# Minibinder design against a Eubacteriales CoA-binding protein

The target is a CoA-binding protein from Eubacteriales.

Target sequence: MLEEMMLKEKVWAVVGANQNQEKYGNMIYHKLKRKGYDTYAVNARYDTVDGDPCYPDLSSVPAKIRVVNLVVNPRIGKGFIEEAARLGIPYVWFQPGTYSDELGELAEQLGLQVVQACVLVATR

Starting binder sequence: DEDEDEGDSPDFRRLKRFLRRVIREIFEILEEIDNVRLMRRVAQASFIFPMEDDYDERSARRLIRRLIRLIRRYGSDPRLQRALRLLEEEDEEN

A model of the two together, with the target as the first chain:
Amino acid sequence: MLEEMMLKEKVWAVVGANQNQEKYGNMIYHKLKRKGYDTYAVNARYDTVDGDPCYPDLSSVPAKIRVVNLVVNPRIGKGFIEEAARLGIPYVWFQPGTYSDELGELAEQLGLQVVQACVLVATR
Amino acid sequence: DEDEDEGDSPDFRRLKRFLRRVIREIFEILEEIDNVRLMRRVAQASFIFPMEDDYDERSARRLIRRLIRLIRRYGSDPRLQRALRLLEEEDEEN
Repeated sequence: MLEEMMLKEKVWAVVGANQNQEKYGNMIYHKLKRKGYDTYAVNARYDTVDGDPCYPDLSSVPAKIRVVNLVVNPRIGKGFIEEAARLGIPYVWFQPGTYSDELGELAEQLGLQVVQACVLVATR
Repeated sequence: DEDEDEGDSPDFRRLKRFLRRVIREIFEILEEIDNVRLMRRVAQASFIFPMEDDYDERSARRLIRRLIRLIRRYGSDPRLQRALRLLEEEDEEN
């Protein structure tokens, strides 16, 4: 239900998008683009992902992000949750292994709605 | 990508690459046959960033055994047999 609501949103950011085609961050980024989502790569390590722009943070993305898809460990994800709240982004999607109870409580306190799921499964 | 592998043994670097390729193959097959139950379980098992933050050879070998069990339990489709055989061969060699 909340998962389905997020999947109806058009503008997504993939935090942890990766240049390595064998890593989940790359697979997820391209899967969302193939499914027609307006998808933005966010990873401070890179300027591009497969020729597309890659942004160092959520605020630098030139679009109004609706869903933040976290593909990074929880320690790194904390800052993005805080940034998402500052930007008024309503939804956070935790990929498997990126969630912690502390982050879930933080997101709730900040008014963010969250799911724990895999976009590769959900967007099949 | 070289930075991620710095300090890893040659065996562990090979094991990581093997796992990434086999898991990608498994997801492609599972999406085609629409086995949502196994997709979710494989996703949960294979995306693990343990709270320990470490991914080492022991964890990778545990993942191999877990994938074998998941495919045996939930993956009856013949298209998964090559992936299962590759995992079993890797597990038997170690």

All structures and binding effects here are computed rather than measured, and would need confirming by experiment.

1. The first variant puts leucine in place of both Arg24 and Phe47 of the binder. The predicted effect is negative, and no reliable bound structure emerges. In the starting design, Arg24 hydrogen-bonds to the backbone of target Gln21 and rests on Met27, while Phe47 lies against the target's Tyr24, Ile28 and Pro96. Leucine cannot make that hydrogen bond and is smaller than phenylalanine, but the two swaps cannot be judged separately. The starting design remains the running best.

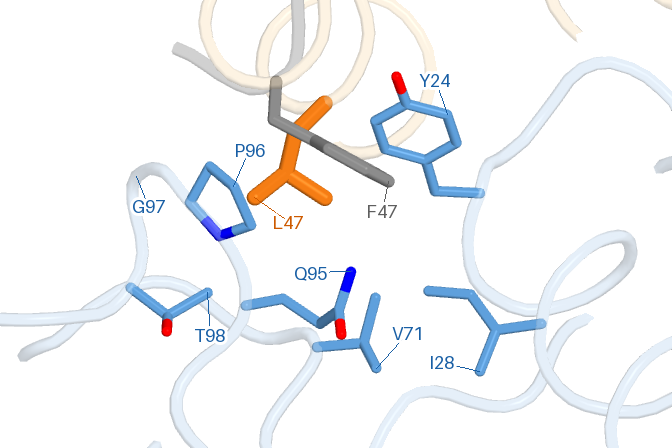
Leucine in place of Phe47 near target Tyr24, Ile28 and Pro96, with the old side chain in gray, the new one in orange and target residues in blue. Each close-up shows one of several predicted models, with close polar atoms joined by dashes; some don't hold up in repeat predictions, and the text doesn't count them.

2. Tyrosine goes in place of Arg20 and threonine in place of Ile23, both in the binder's first helix. The predicted effect is strongly positive. Arg20 sits close to the like charge of target Lys23; tyrosine removes that charge, lies across target Gln21, Glu22, Lys23 and Met27, and takes over the hydrogen bond to the Gln21 backbone from binder Arg24. Thr23 hydrogen-bonds to target Tyr24, which isoleucine only grazes, while binder Ser46 loses its bond to that residue. Either swap could contribute, and both enter the running best.

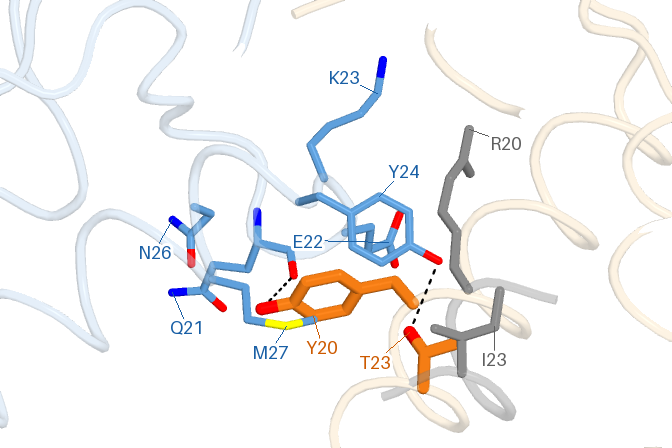
Tyrosine in place of Arg20 and threonine in place of Ile23, with target Gln21, Glu22, Lys23, Tyr24 and Met27.

3. With tyrosine in place of both Phe27 and Ala43, the predicted effect is strongly negative, and the binder has no dependable placement. In the running best, Phe27 meets target Met27 and Leu120, and Ala43, in the second helix, meets Cys118. These surfaces are largely nonpolar, so an added hydroxyl or a much bigger side chain may fit poorly. Neither swap is kept.

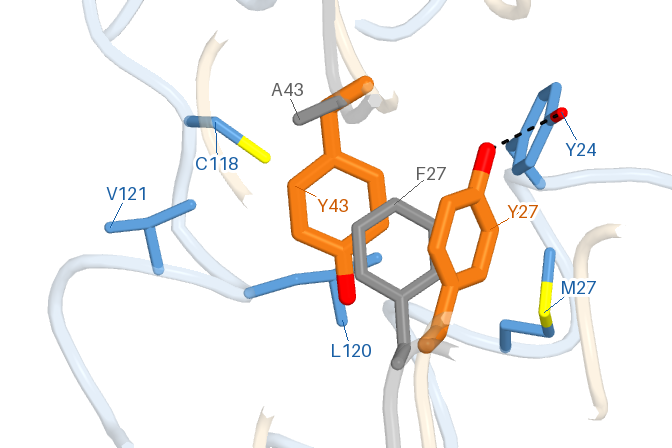
Tyrosine in place of Phe27 and Ala43, with target Met27, Cys118 and Leu120.

4. Glutamate in place of Ile48, in the second helix, has a positive predicted effect. Isoleucine touches only target Pro96, whereas glutamate reaches Gly97 too. Binder Gln44 also gains contact with Pro96, and Met39 shifts from target Arg124 to Leu120, though Glu31 loses a salt bridge to target Lys35. Glu48 makes no salt bridge with the target, so the benefit may come from how the helix settles. This variant becomes the running best.

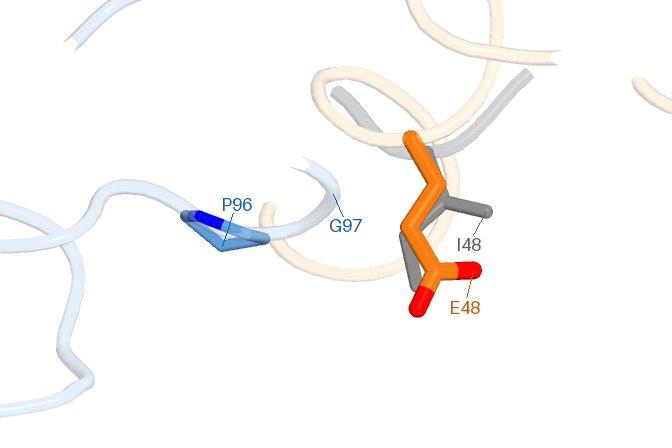
Glutamate in place of Ile48, with target Pro96 and Gly97.

5. This variant has tyrosine in place of Thr23 and glutamine in place of Asp53. Its predicted effect is strongly negative, with no trustworthy model of the complex. Thr23 fits against target Tyr24 and hydrogen-bonds to it, an arrangement a large ring probably cannot copy. Asp53, in a binder loop, pairs with target Arg75, and neutral glutamine cannot form that salt bridge. Either change could be responsible, and both are dropped.

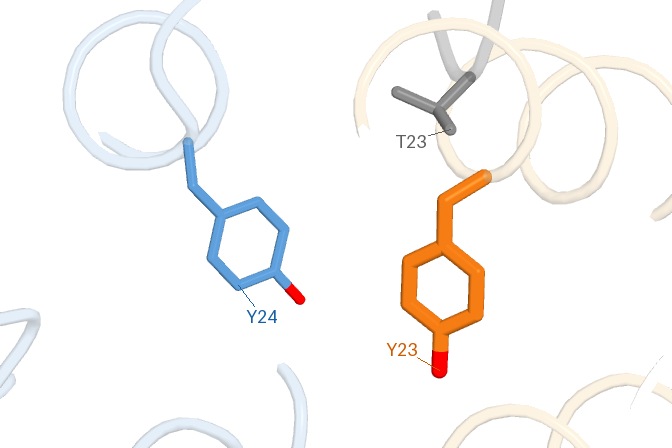
Tyrosine in place of Thr23, with target Tyr24.

6. Threonine in place of Asp3, near the binder's N-terminus, leaves predicted binding essentially unchanged. Asp3 hydrogen-bonds to target Arg45 through its backbone, while threonine makes only glancing contact. That bond appears to matter little, and the running best keeps Asp3.

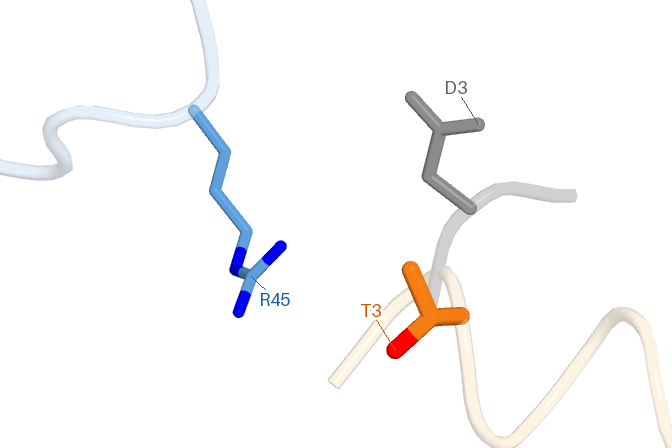
Threonine in place of Asp3, with target Arg45.

7. Histidine goes in place of Glu31 and aspartate in place of Glu48. The predicted effect is strongly negative, and the binding mode becomes uncertain. Glu31, in the first helix, forms a salt bridge with target Lys31 and leans on Arg124, a basic site that mostly neutral histidine should suit less well. Aspartate retains the charge at position 48 but has less reach toward target Pro96 and Gly97. The running best stands.

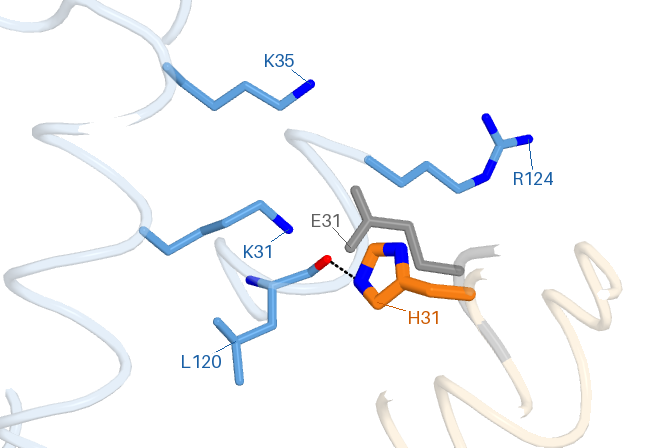
Histidine in place of Glu31, with target Lys31, Lys35 and Arg124.

8. For alanine in place of Glu31 together with arginine in place of Met51, the predicted effect is strongly negative. No convincing complex is modelled. Alanine cannot pair with target Lys31. Met51, in the second helix, nestles among target Val71, Val72, Asn73, Gly97 and Thr98, where arginine would bring a charge with no acidic partner among those residues. Both are plausible costs, and neither swap is retained.

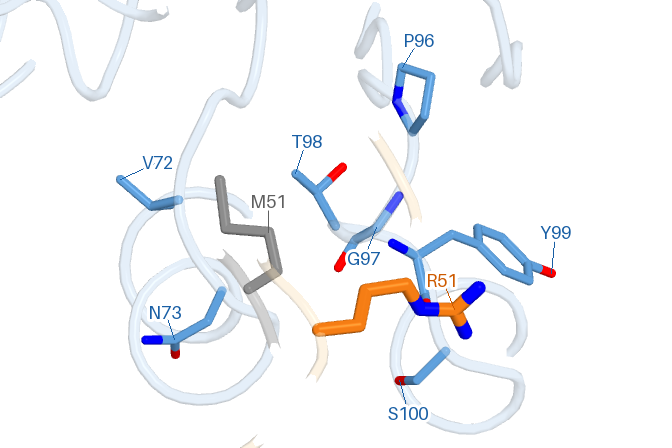
Arginine in place of Met51, laid onto the earlier design's pose, with target Val72, Asn73, Gly97 and Thr98.

9. Alanine in place of Glu4 and leucine in place of Ala43 give a negative predicted effect. Glu4, in the binder's N-terminal loop, hydrogen-bonds to target Asn18 and Tyr46 and forms salt bridges with Lys23 and Arg45; alanine only brushes Arg45. Leu43 adds target Leu120 to the existing Cys118 contact, but binder Phe27, Met39 and Phe47 each lose a nonpolar contact. The lost polar network or the repacking could explain the result. The variant is set aside.

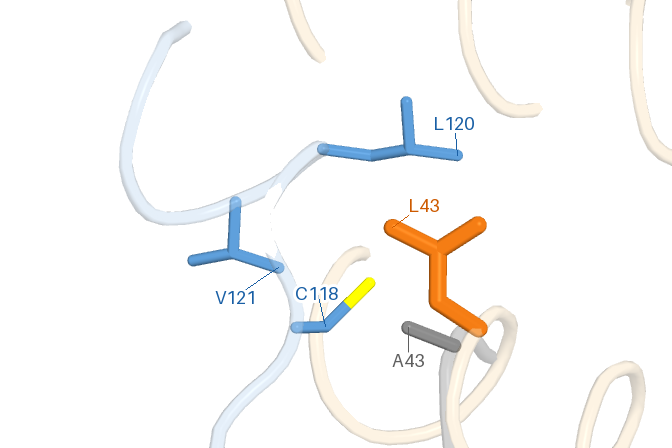
Leucine in place of Ala43, with target Cys118, Leu120 and Val121.

10. Next come leucine in place of Phe47 and glutamine in place of Glu52. The predicted effect is positive. Leu47 stays on target Tyr24 and Pro96 but gives up Ile28, Cys118 and Leu120, and binder position 52, in a loop, has no lasting target contact before or after. The contacts do not explain the gain. Leu47 is evidently acceptable here, unlike in variant 1, where it accompanies Leu24 in a different background. Both swaps join the running best.

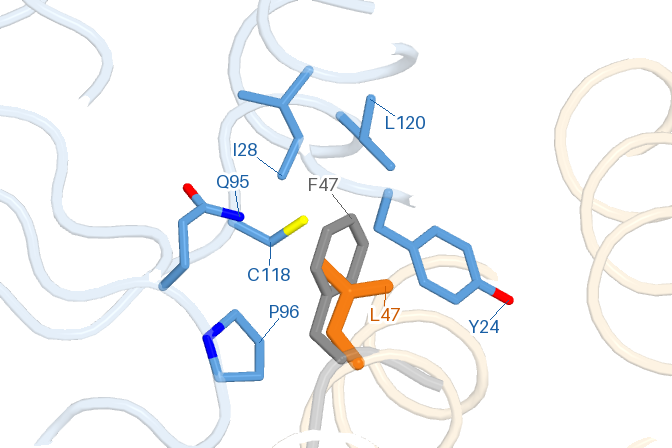
Leucine in place of Phe47, with target Tyr24, Ile28, Pro96, Cys118 and Leu120.

11. With isoleucine in place of Ala43 and alanine in place of Glu48, the predicted effect is positive. Ile43 extends from target Cys118 to Val121, while Ala48 keeps Pro96 and lets go of Gly97. Binder Phe27 regains target Tyr24, and Leu47 reaches Leu120. Fuller nonpolar packing is a reasonable explanation, and position 48 seems not to need an acid. This pair is carried forward in the new running best.

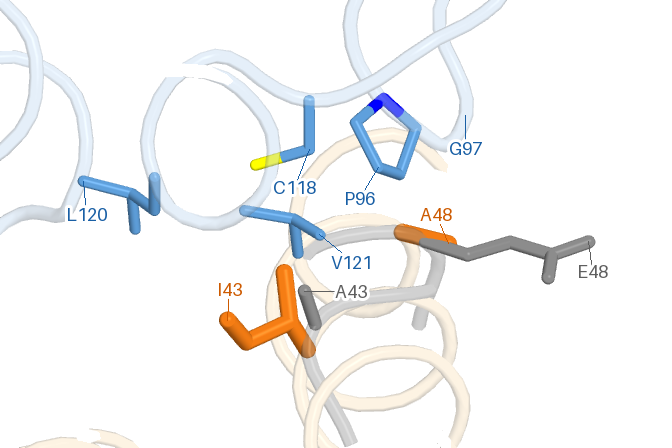
Isoleucine in place of Ala43 and alanine in place of Glu48, with target Pro96, Gly97, Cys118 and Val121.

12. Aspartate in place of Glu31 and methionine in place of Ile43 have a roughly neutral predicted effect. The shorter acid trades the salt bridge with target Lys31 for one with Arg124, and Met43 touches Val121 but not Cys118. Binder Thr23 loses its hydrogen bond to target Tyr24, and Phe27 loses Tyr24 and Met27. Keeping a salt bridge at position 31 may help the design tolerate these shifts. The running best is unchanged.

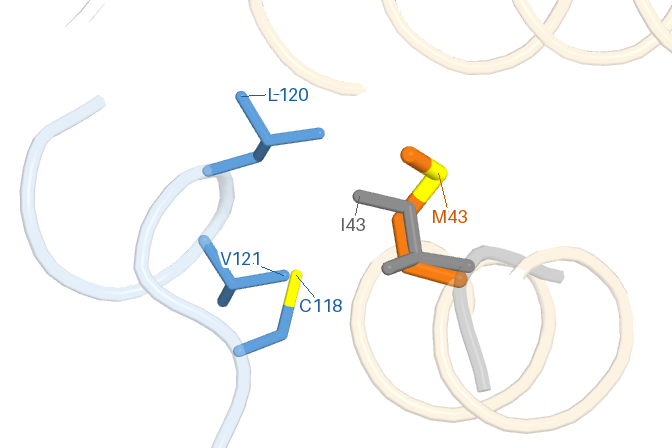
Methionine in place of Ile43, with target Cys118, Leu120 and Val121.

13. The swaps here are arginine in place of Glu31 and valine in place of Ser46. The predicted effect is strongly negative, leaving the binder without a credible position on the target. Arginine would set a positive charge beside target Lys31 and Arg124, making repulsion a likely cause. Ser46 hardly meets target Tyr24, but valine is bulkier and a poor helix former, so it may share the cost. Both are discarded.

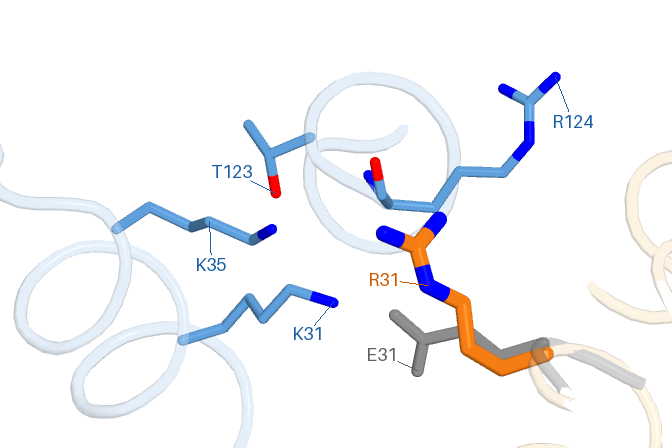
Arginine in place of Glu31, laid onto the earlier design's pose, with target Lys31, Lys35 and Arg124.

14. Tyrosine in place of Asp34, combined with tryptophan in place of Met51, has a strongly negative predicted effect. The complex cannot be modelled with confidence. Asp34, in the loop between the first two binder helices, makes a salt bridge to target Arg124 that tyrosine cannot. Flexible Met51 fits against target Val71, Val72, Gly97 and Thr98, where a rigid double ring may be too large. The running best keeps Asp34 and Met51.

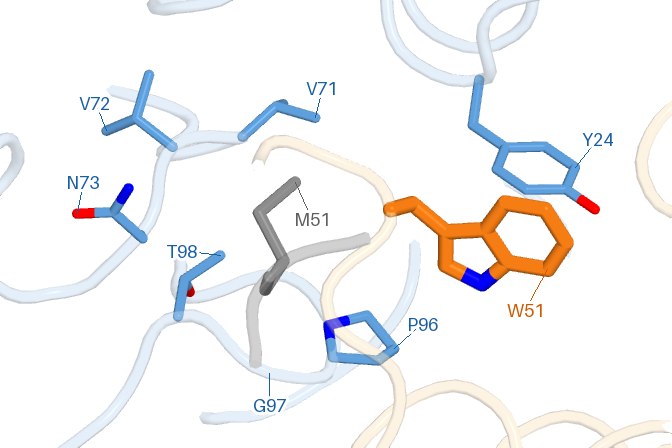
Tryptophan in place of Met51, laid onto the earlier design's pose, with target Val71, Val72, Gly97 and Thr98.

15. This variant carries lysine in place of Tyr20 and phenylalanine in place of Leu47. The predicted effect is strongly negative, and no clear binding arrangement is found. Lysine removes the ring that spans target Gln21 to Tyr24 and Met27, and returns a positive charge to the vicinity of Lys23. Phenylalanine, accommodated in earlier designs, might now be crowded near binder Ile43 where Leu47 meets target Tyr24, Pro96 and Leu120. Neither swap is adopted.

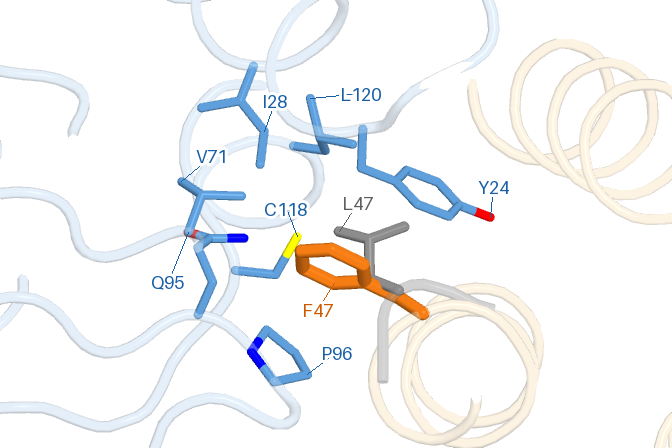
Phenylalanine in place of Leu47, with target Tyr24, Pro96 and Leu120.

16. Serine goes in place of Thr23 and isoleucine in place of Leu47, for a strongly negative predicted effect. Serine has a hydroxyl but fails to keep the hydrogen bond to target Tyr24. Ile47 holds target Tyr24 and Pro96 but misses Leu120, and binder Met39 loses Val121. Side-chain shape seems to matter, although these modest losses do not fully account for so large a drop. The running best stays.

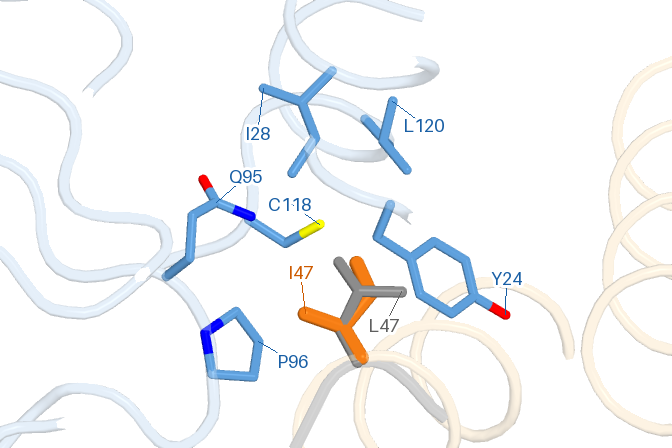
Isoleucine in place of Leu47, with target Tyr24, Pro96 and Leu120.

17. With tyrosine in place of Phe27 and phenylalanine in place of Met39, the predicted effect is strongly negative. Tyr27 gains a hydrogen bond to target Lys31 but leaves Tyr24, and Phe39 spreads from Val121 onto Leu120 and Arg124. Target Arg124 now hydrogen-bonds to the backbone of binder Leu30 and Ile33, losing its salt bridge with Asp34 and its packing with Glu31 and Val36. That rearrangement may outweigh the new contacts. The variant is not kept.

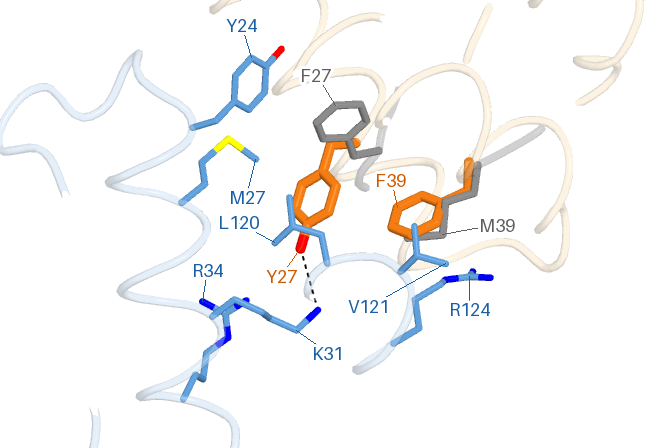
Tyrosine in place of Phe27 and phenylalanine in place of Met39, with target Tyr24, Lys31, Leu120, Val121 and Arg124.

18. Serine in place of Asp5 and glutamate in place of Asp34, both in binder loops, give a strongly negative predicted effect. The salt bridges from Asp5 to target Lys23 and from Asp34 to Arg124 both disappear, and neither new residue holds a stable target contact. Binder Glu4 also loses its hydrogen bond to target Asn18. Glutamate preserves the charge, so pairing with Arg124 from this loop probably depends on length too. Both swaps are dropped.

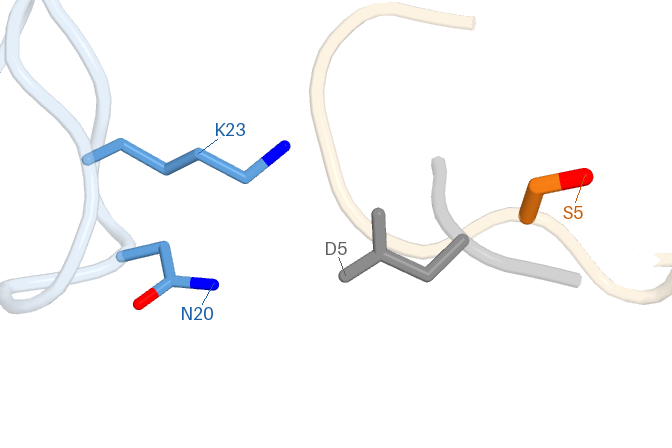
Serine in place of Asp5, with target Asn20 and Lys23.

The best design overall is variant 11, which differs from the start by Tyr20, Thr23, Ile43, Leu47, Ala48 and Gln52. Its predicted binding is far better than the starting design's, and its interface is modelled with confidence.

Final sequence: DEDEDEGDSPDFRRLKRFLYRVTREIFEILEEIDNVRLMRRVIQASLAFPMQDDYDERSARRLIRRLIRLIRRYGSDPRLQRALRLLEEEDEEN

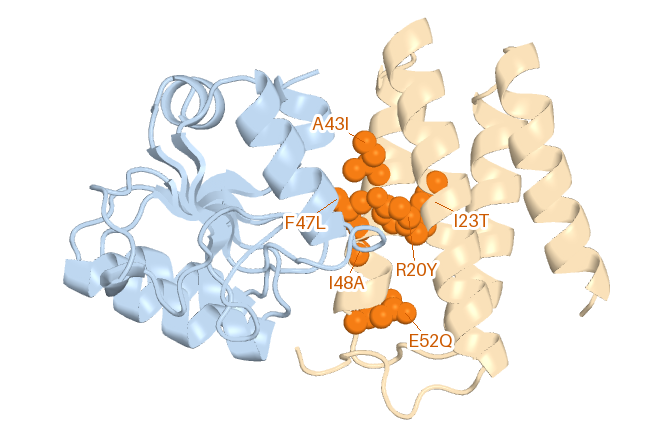
The whole final complex, with the target in pale blue, the binder in pale orange and side chains that differ from the start as orange spheres.

Most swaps come in pairs, so preferences at single positions are inferences. On the binder's first helix, the predictions favor tyrosine at 20 across the target's Gln21 to Tyr24 stretch, threonine at 23 to hydrogen-bond with Tyr24, and phenylalanine at 27 against Tyr24, Met27 and Leu120. On the second helix they favor medium-sized nonpolar side chains: methionine at 39 and isoleucine or methionine at 43 by target Val121, leucine at 47 on Tyr24 and Pro96, and methionine at 51 by Val71 and Val72. Alanine suffices at 48.

Around this core, the predictions favor acids facing the target's basic residues: glutamate or aspartate at binder position 31 for Lys31 or Arg124, Asp34 for Arg124, Asp5 for Lys23 and Asp53 for Arg75, with Glu4 bonding to Asn18. They disfavor variants with a positive charge at binder positions 20, 31 or 51, tyrosine at 23, 27 or 43, tryptophan at 51, or a loss of these acids. Even near matches, such as Ser23, Glu34 and Ile47, appear only in variants with much weaker predicted binding.